# Designing a minibinder against a DNA primase/polymerase domain

The target is the DNA primase/polymerase bifunctional N-terminal domain-containing protein from Streptomyces.

Target sequence: MMSDPERGPGPQPPRWMPTGDESDLRPVGEWWDVIRTVEVIGLRAIDLLEEAGCQVGPVILHPESLEPRLYFLVPAGASSNWNEPDTVALGRTCHIVVPPITKTSPPGLHWRKPPSAPRVLSEREPLRRAIAKARRERRGRSPGSSRNGFH

Starting binder, the first template: MAFLDLTPVPQKDGKLRFALENENRAVYAFTEDGELLPTNDGITPEELEEARAEIARYLERERRR

The two are predicted to dock like this:
């Protein structure tokens, strides 16, 4: 298992996971890309993915800011044709802060969805659809919004 | 978000690095001396100046504590 972390899901964390108890900076684009959403939209997208039976990859929550945000880890390269409004697609020209695996609650950045296996990431298109639906739900909160029978 | 969010990231050698982010921009990483980390790209001169100012203000507040 020299170059395939997928073969070691047990006590062998991904190479990008910070060691110890501190967060660290990791380059985007090497192991994964990132889709950033505002928290409300991202939390709803997680619910929609789970309701649809889709896997949800790791998600970081940054709760201390003027607008709390979620960062979805997606396959490397997935940011380059990303066109969903009110999101930010991050690729290889930047970094993000990654919390240690044990940090699953505030304060500070923490895992809203911890990595469950080294290679499991949110897939681009299911995530995009979930975000789009979450955004439509917020915008369509007037009379005549979606009926229960039209999922 | 109208400004760069600033997240300090302690390093093992006791120094800080910073992640700076705004609502429509990439997240950029800096040393405590205000230098961009390798592979960061696309920052504008205006963003760079603002980021360095934010870092300097943060470090000054920490020094006064």
């Amino acid at each position: 298992m020299m170059s395939d972390p997928e073969r070691g899901p047990g006590p062998q964390p991904p190479r990008w996971m910070p060691t110890g108890d501190e967060s660290d900076l990791r380059p985007v684009g090497e192991w994964w890309d990132v889709i950033r959403t505002v928290e409300v939209i991202g939390l709803r997208a997680i619910d929609l993915l789970e309701e649809a039976g889709c896997q949800v990859g790791p998600v970081i929550l940054h709760p201390e800011s003027l607008e709390p945000r979620l960062y979805f880890l997606v396959p490397a390269g997935a940011s380059s044709n990303w066109n969903e409004p009110d999101t930010v697609a991050l690729g290889r020209t930047c970094h993000i802060v990654v919390p240690p695996i044990t940090k699953t609650s505030p304060p500070g950045l923490h895992w809203r969805k911890p990595p469950s296996a080294p290679r499991v990431l949110s897939e681009r298109e299911p995530l995009r659809r979930a975000i789009a639906k979450a955004r439509r739900e917020r915008r369509g909160r007037s009379p005549g919004s979606s009926r229960n029978g039209f999922h | 978000m109208a400004f760069l969010d600033l997240t300090p990231v302690p390093q093992k050698d006791g120094k800080l690095r910073f992640a700076l982010e705004n609502e429509n921009r990439a997240v950029y990483a800096f040393t405590e001396d205000g230098e961009l980390l390798p592979t960061n790209d696309g920052i504008t001169p205006e963003e760079l100046e603002e980021a360095r100012a934010e870092i300097a203000r943060y470090l000054e507040r920490e020094r006064r504590r």

All structures and binding effects described here come from computation rather than measurement.

## The binder's strands and flanking loops

What are the binder mutations Q11N, A26H and L37M likely to do to binding?

Result: Likely diminish it greatly. In the template, binder Gln11 hydrogen-bonds to target Asp24, while binder loop residues Ala26 and Leu37 rest against target Cys94 and His95, respectively. The mutant has no reliable bound position. A shorter amide at 11 or a bulky ring at 26 could be responsible, but the effects cannot be separated.

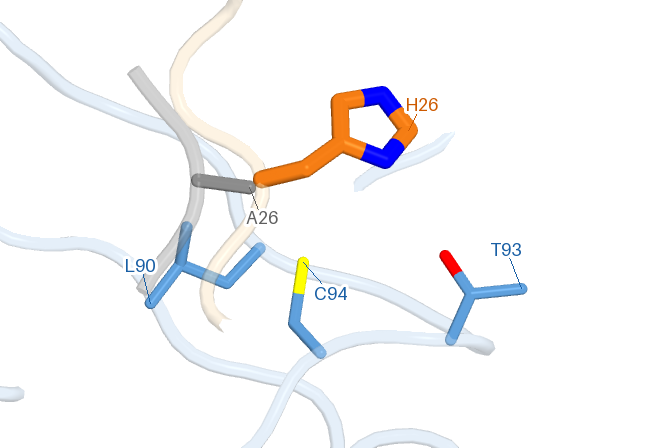
A26H beside target Leu90, Thr93 and Cys94, with the old side chain gray, the new one orange and target residues blue. Each close-up shows one of several predicted models, with close polar atoms joined by dashes; some don't hold up in repeat predictions, and the text doesn't count them.

Do T7V and R25S improve complementarity with the target?

Result: No, predicted binding worsens sharply. Binder Thr7, on the first strand, lies against target Val97, while binder loop residue Arg25 only grazes target Arg36, Val88 and Leu90. With both replaced, the binder cannot be placed with confidence, and these modest contacts do not explain so large a loss.

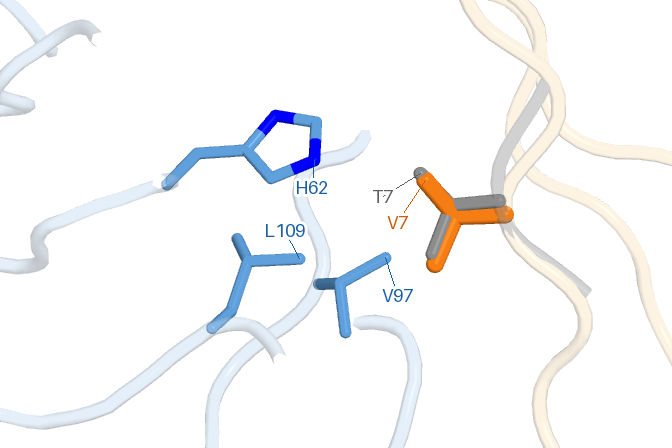
T7V with target His62, Val97 and Leu109.

With M1Q, T7V and A29V, does the binder become less sticky toward the target?

Result: No, it is predicted to be about equally sticky, and the template stays. Binder position 1 makes no lasting contact either way. Binder Val7 meets target Leu109 instead of Val97, and binder Val29 keeps alanine's contacts with target Leu25 and His95. Elsewhere, hydrogen bonds to target Asp24 and His95 disappear as contacts with His62 and Thr93 appear. T7V is tolerated here, which casts suspicion on R25S in the previous mutant.

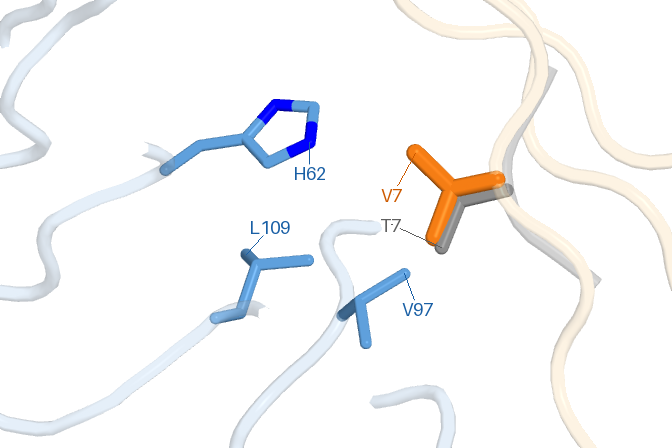
T7V in this mutant, near target His62, Val97 and Leu109.

Are V9I, E21S and N22Q bad news for binding?

Result: Yes, very bad news in the prediction. Binder Val9 nestles among target Asp24, Leu25 and Val97. On the second strand, binder Glu21 forms salt bridges with target Arg36 and Arg69 and hydrogen-bonds to Tyr71, while binder Asn22 has a backbone hydrogen bond with target Arg36. No dependable complex emerges for the mutant. Losing the charge at 21 is a plausible cause, though not an isolated one.

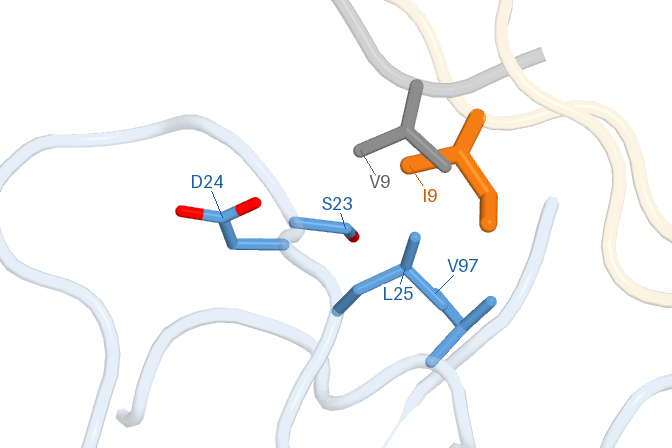
V9I among target Ser23, Asp24, Leu25 and Val97.

What would you expect F18L and R25Y to do to the strength of binding?

Result: They are predicted to weaken it. Binder Phe18 only brushes target Leu25, and binder Arg25 is similarly peripheral, yet the mutant's placement becomes uncertain. Either residue might support the binder's own shape, which target contacts would not reveal.

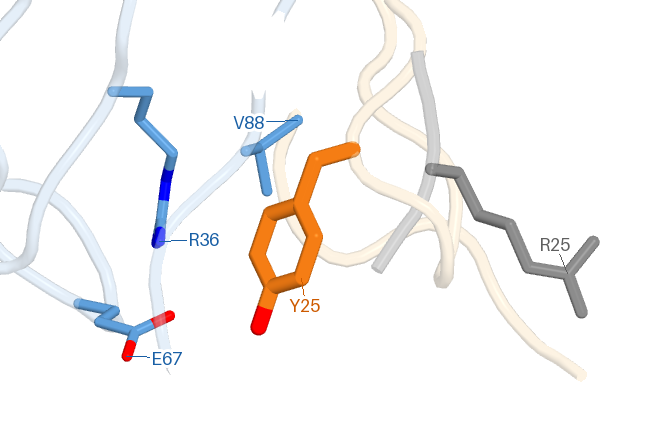
R25Y near target Arg36, Glu67 and Val88.

What are E23R, A26G and D41E likely to do to binding?

Result: Likely enhance it, and this mutant becomes the template. Binder Arg23 keeps the backbone hydrogen bond to target Arg36 and adds a salt bridge to target Glu67, which binder Leu4 now also contacts. Binder Gly26 gives up alanine's close fit against target Cys94. Binder Glu41, like the aspartate before it, pairs backbone to backbone with target Thr93. Turning a negative charge positive near Glu67 is an attractive explanation, but the three mutations share the credit.

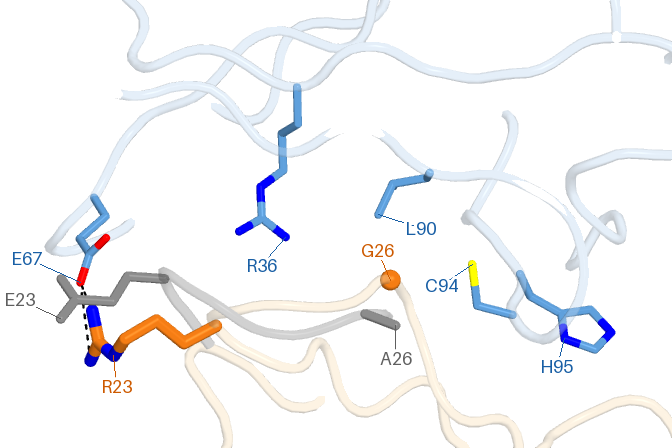
E23R and A26G with target Arg36, Glu67, Leu90, Cys94 and His95.

## Around target His95 and Leu25

Does N40S improve complementarity at the interface?

Result: No, predicted binding is essentially unchanged, so the template keeps Asn40. This binder loop residue now only skims target Thr93, Cys94 and His95, whereas serine hydrogen-bonds to His95. The bond may gain little because it replaces bonds to water.

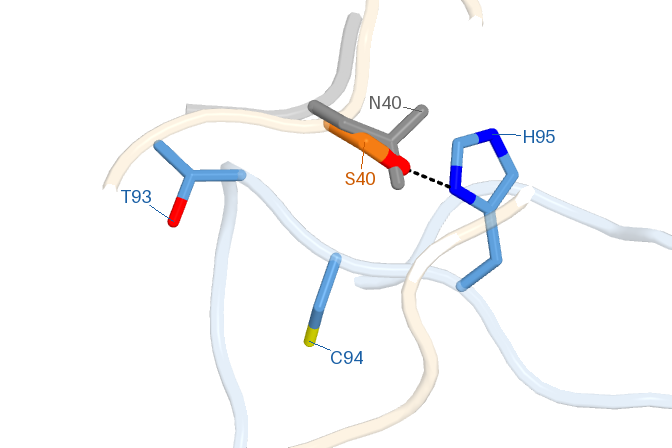
N40S beside target Thr93, Cys94 and His95.

With V9H and N40L, does the binder become less sticky?

Result: Yes, it is predicted to be far less sticky. Binder Val9 sits against target Asp24 and Leu25, and histidine puts a larger, more polar group there. Leucine at binder position 40 removes side-chain hydrogen bonding as an option near target His95. Either could explain why the mutant finds no convincing placement.

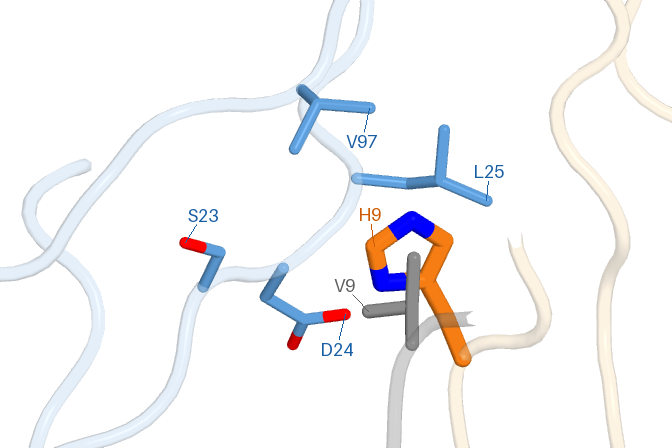
V9H among target Ser23, Asp24, Leu25 and Val97.

Would V9A, K12M and R23I be bad news for binding?

Result: Yes, predicted binding falls steeply, and the bound arrangement is uncertain. Alanine at binder position 9 offers target Leu25 less surface, and isoleucine at 23 cannot form a salt bridge with target Glu67. Binder Lys12 hardly reaches target Thr19, making it a weaker suspect. Every Val9 mutant so far fares badly, though always alongside other mutations.

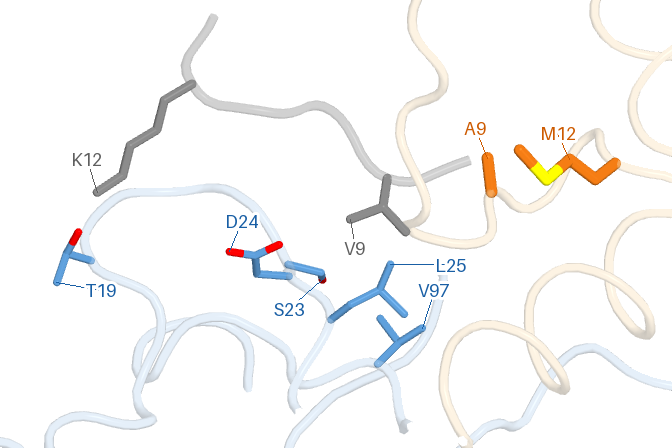
V9A and K12M laid onto the template's pose, with target Thr19, Ser23, Asp24, Leu25 and Val97.

What would you expect P10K and T39S to do to binding strength, if anything?

Result: Probably nothing much, by prediction, and neither is kept. Before and after, binder position 10 only grazes target Glu22 and Ser23, as binder position 39 does target Thr93, Cys94 and His95. The new lysine forms no salt bridge despite the nearby acid.

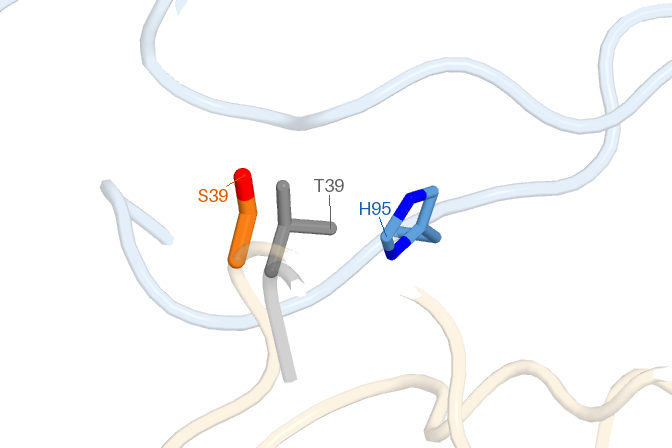
T39S near target His95.

What are V9W and V27Y likely to do to binding?

Result: Likely diminish it. Binder Trp9 still contacts target Asp24 and Leu25. On the third strand, binder Tyr27 keeps the backbone pairing with target His95 and the contact with Ile96, but trades packing on His95 for Tyr71 and Val97, hydrogen-bonding to Tyr71 as well. Meanwhile, binder Arg17 loses target Leu25, binder Ala29 loses target His95, and binder Glu41 loses its backbone bond to target Thr93. The large rings may gain local contacts by prying neighbors away.

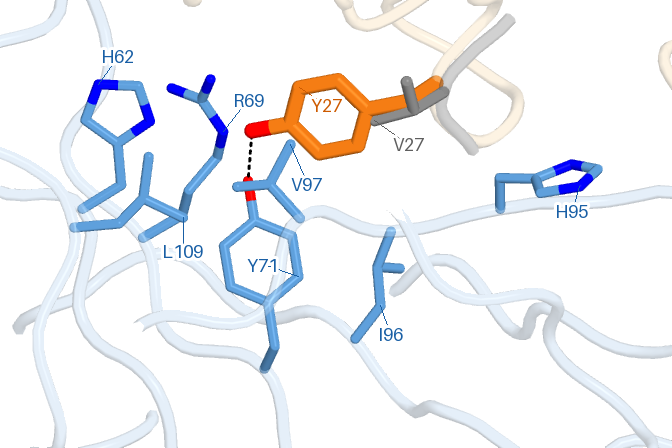
V27Y with target His62, Arg69, Tyr71, His95, Ile96, Val97 and Leu109.

## The target's charged patch and the binder's periphery

Do L4K and A29G improve complementarity with the target?

Result: No, computed binding worsens. Binder Leu4 lies against target Glu67 and Arg69. Lysine there forms a salt bridge with the former but brings positive charge close to the latter. Without alanine's methyl group, binder Gly29 loses target His95 and scarcely reaches Leu25. Packing also lapses between binder Glu21 and target Tyr71, and between binder Val27 and target Ile96. Repulsion, lost packing and a more flexible strand could all contribute.

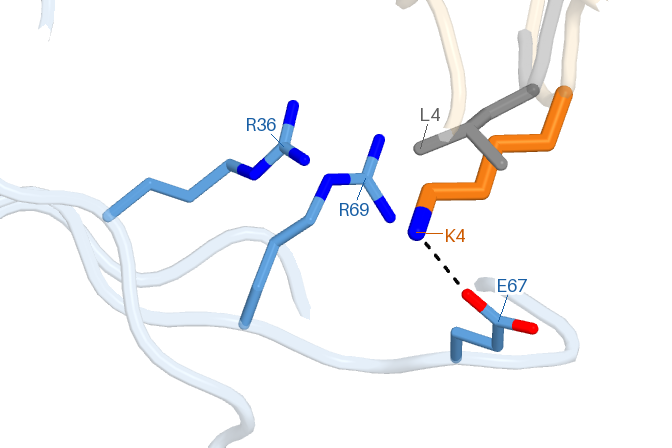
L4K beside target Arg36, Glu67 and Arg69.

With R23H, does the binder become less sticky toward the target?

Result: No, it is modelled as about equally sticky, and Arg23 stays in the template. Histidine keeps the backbone hydrogen bond to target Arg36 but loses the salt bridge to Glu67. That bridge therefore seems dispensable. If position 23 contributes to the earlier gain, removing glutamate may matter more than adding arginine.

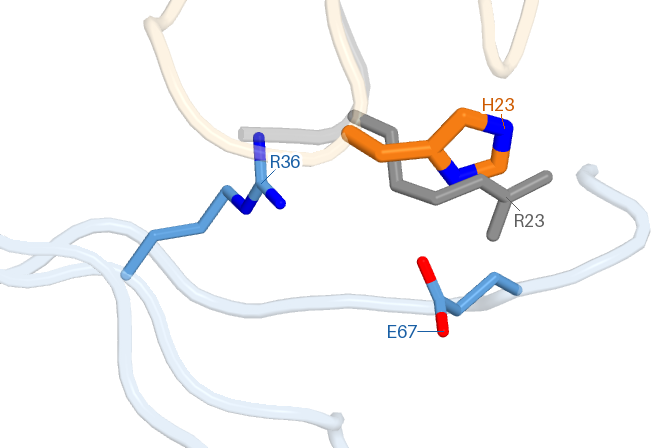
R23H with target Arg36 and Glu67.

Are D5T and N40S bad news for binding?

Result: No, they are predicted to be good news, and both enter the template. Binder Asp5 contacts target His62 and forms a salt bridge with Arg69, whereas threonine hydrogen-bonds to that arginine. Binder Ser40 again bonds to target His95. Binder Val9 regains target Val97, while binder Leu4 and Val27 lose target Glu67 and Ile96, respectively. Since N40S alone is neutral, D5T appears to drive the gain, alone or together with it. Threonine's preference for strands may outweigh the lost charge.

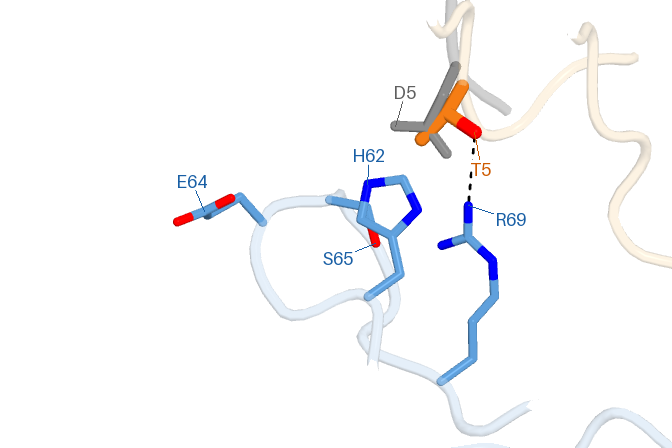
D5T near target His62, Glu64, Ser65 and Arg69.

What would you expect E21R and S40Q to do to the strength of binding?

Result: They are expected to weaken it severely, and no trustworthy bound structure emerges. Binder Glu21 bridges target Arg36 and Arg69, so arginine there would set a positive charge beside two others. This repulsion is the likeliest cause, although replacing binder Ser40, which bonds to target His95, may add to it.

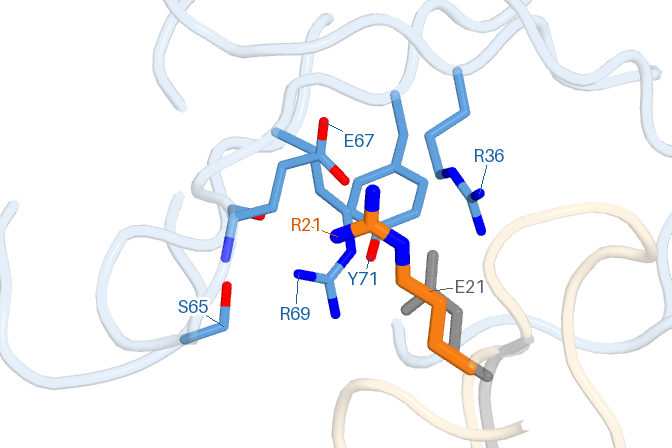
E21R laid onto the template's pose, with target Arg36, Ser65, Glu67, Arg69 and Tyr71.

What's L16Y likely to do to binding?

Result: Likely enhance it, and the mutant becomes the template. Neither leucine nor tyrosine at this position on the binder's second strand makes lasting contact with the target, so contacts do not explain the gain. An effect on the binder's own fold is possible.

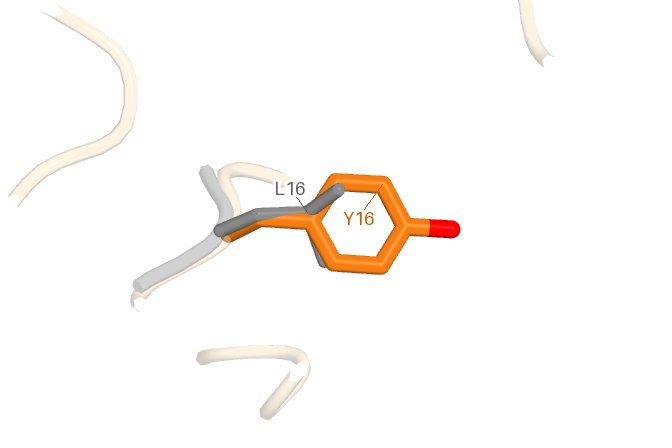
L16Y, with no target residue close enough to be drawn.

Do E21D and R25K improve complementarity at the interface?

Result: No, predicted binding worsens, and the template stands. Binder Asp21 keeps the salt bridges to target Arg36 and Arg69 and the hydrogen bond to Tyr71, but loses glutamate's packing against them. Binder Lys25, like arginine, just brushes target Val88 and Leu90. Binder Glu41 also loses its backbone bond to target Thr93. Length may thus matter alongside charge at 21, though R25K cannot be cleared.

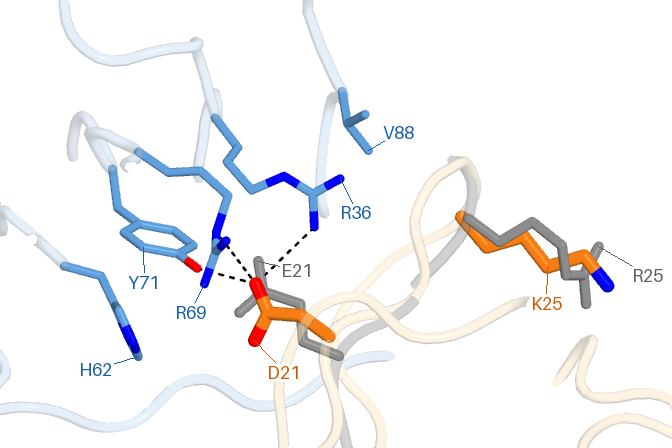
E21D and R25K with target Arg36, His62, Arg69, Tyr71 and Val88.

## The whole interface

The best design is the L16Y mutant, which also carries D5T, E23R, A26G, N40S and D41E. It is predicted to bind far better than the starting binder, and its interface is modelled with confidence.

Final sequence: MAFLTLTPVPQKDGKYRFALENRNRGVYAFTEDGELLPTSEGITPEELEEARAEIARYLERERRR

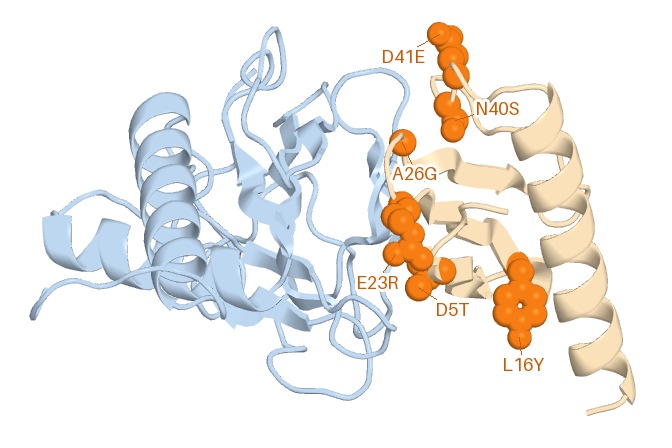
The final complex, with the target pale blue, the binder pale orange and side chains that differ from the start as orange spheres.

At the target's charged patch, the predictions favor glutamate at binder position 21, acidic enough to pair with target Arg36 and Arg69 and long enough to pack against them and Tyr71. Nearby on the binder, they favor leucine at 4, arginine or histidine at 23, and threonine at 5, which rests against target His62 in the final model.

Across target Leu25, His95 and Val97, they favor compact nonpolar binder residues: valine at 9 and 27, and alanine or valine at 29. Backbone hydrogen bonds tie binder positions 22 and 23 to target Arg36, binder 27 to target His95, and binder 41 to target Thr93. Binder Tyr16 is favored and Arg25 seems worth keeping, despite little or no target contact.

The changes to avoid, all inferred from combined mutations, are shortening, neutralizing or reversing the acid at binder position 21, resizing Val9, and placing a large ring at 27, lysine at 4 or glycine at 29. An added salt bridge or hydrogen bond does not by itself promise better predicted binding.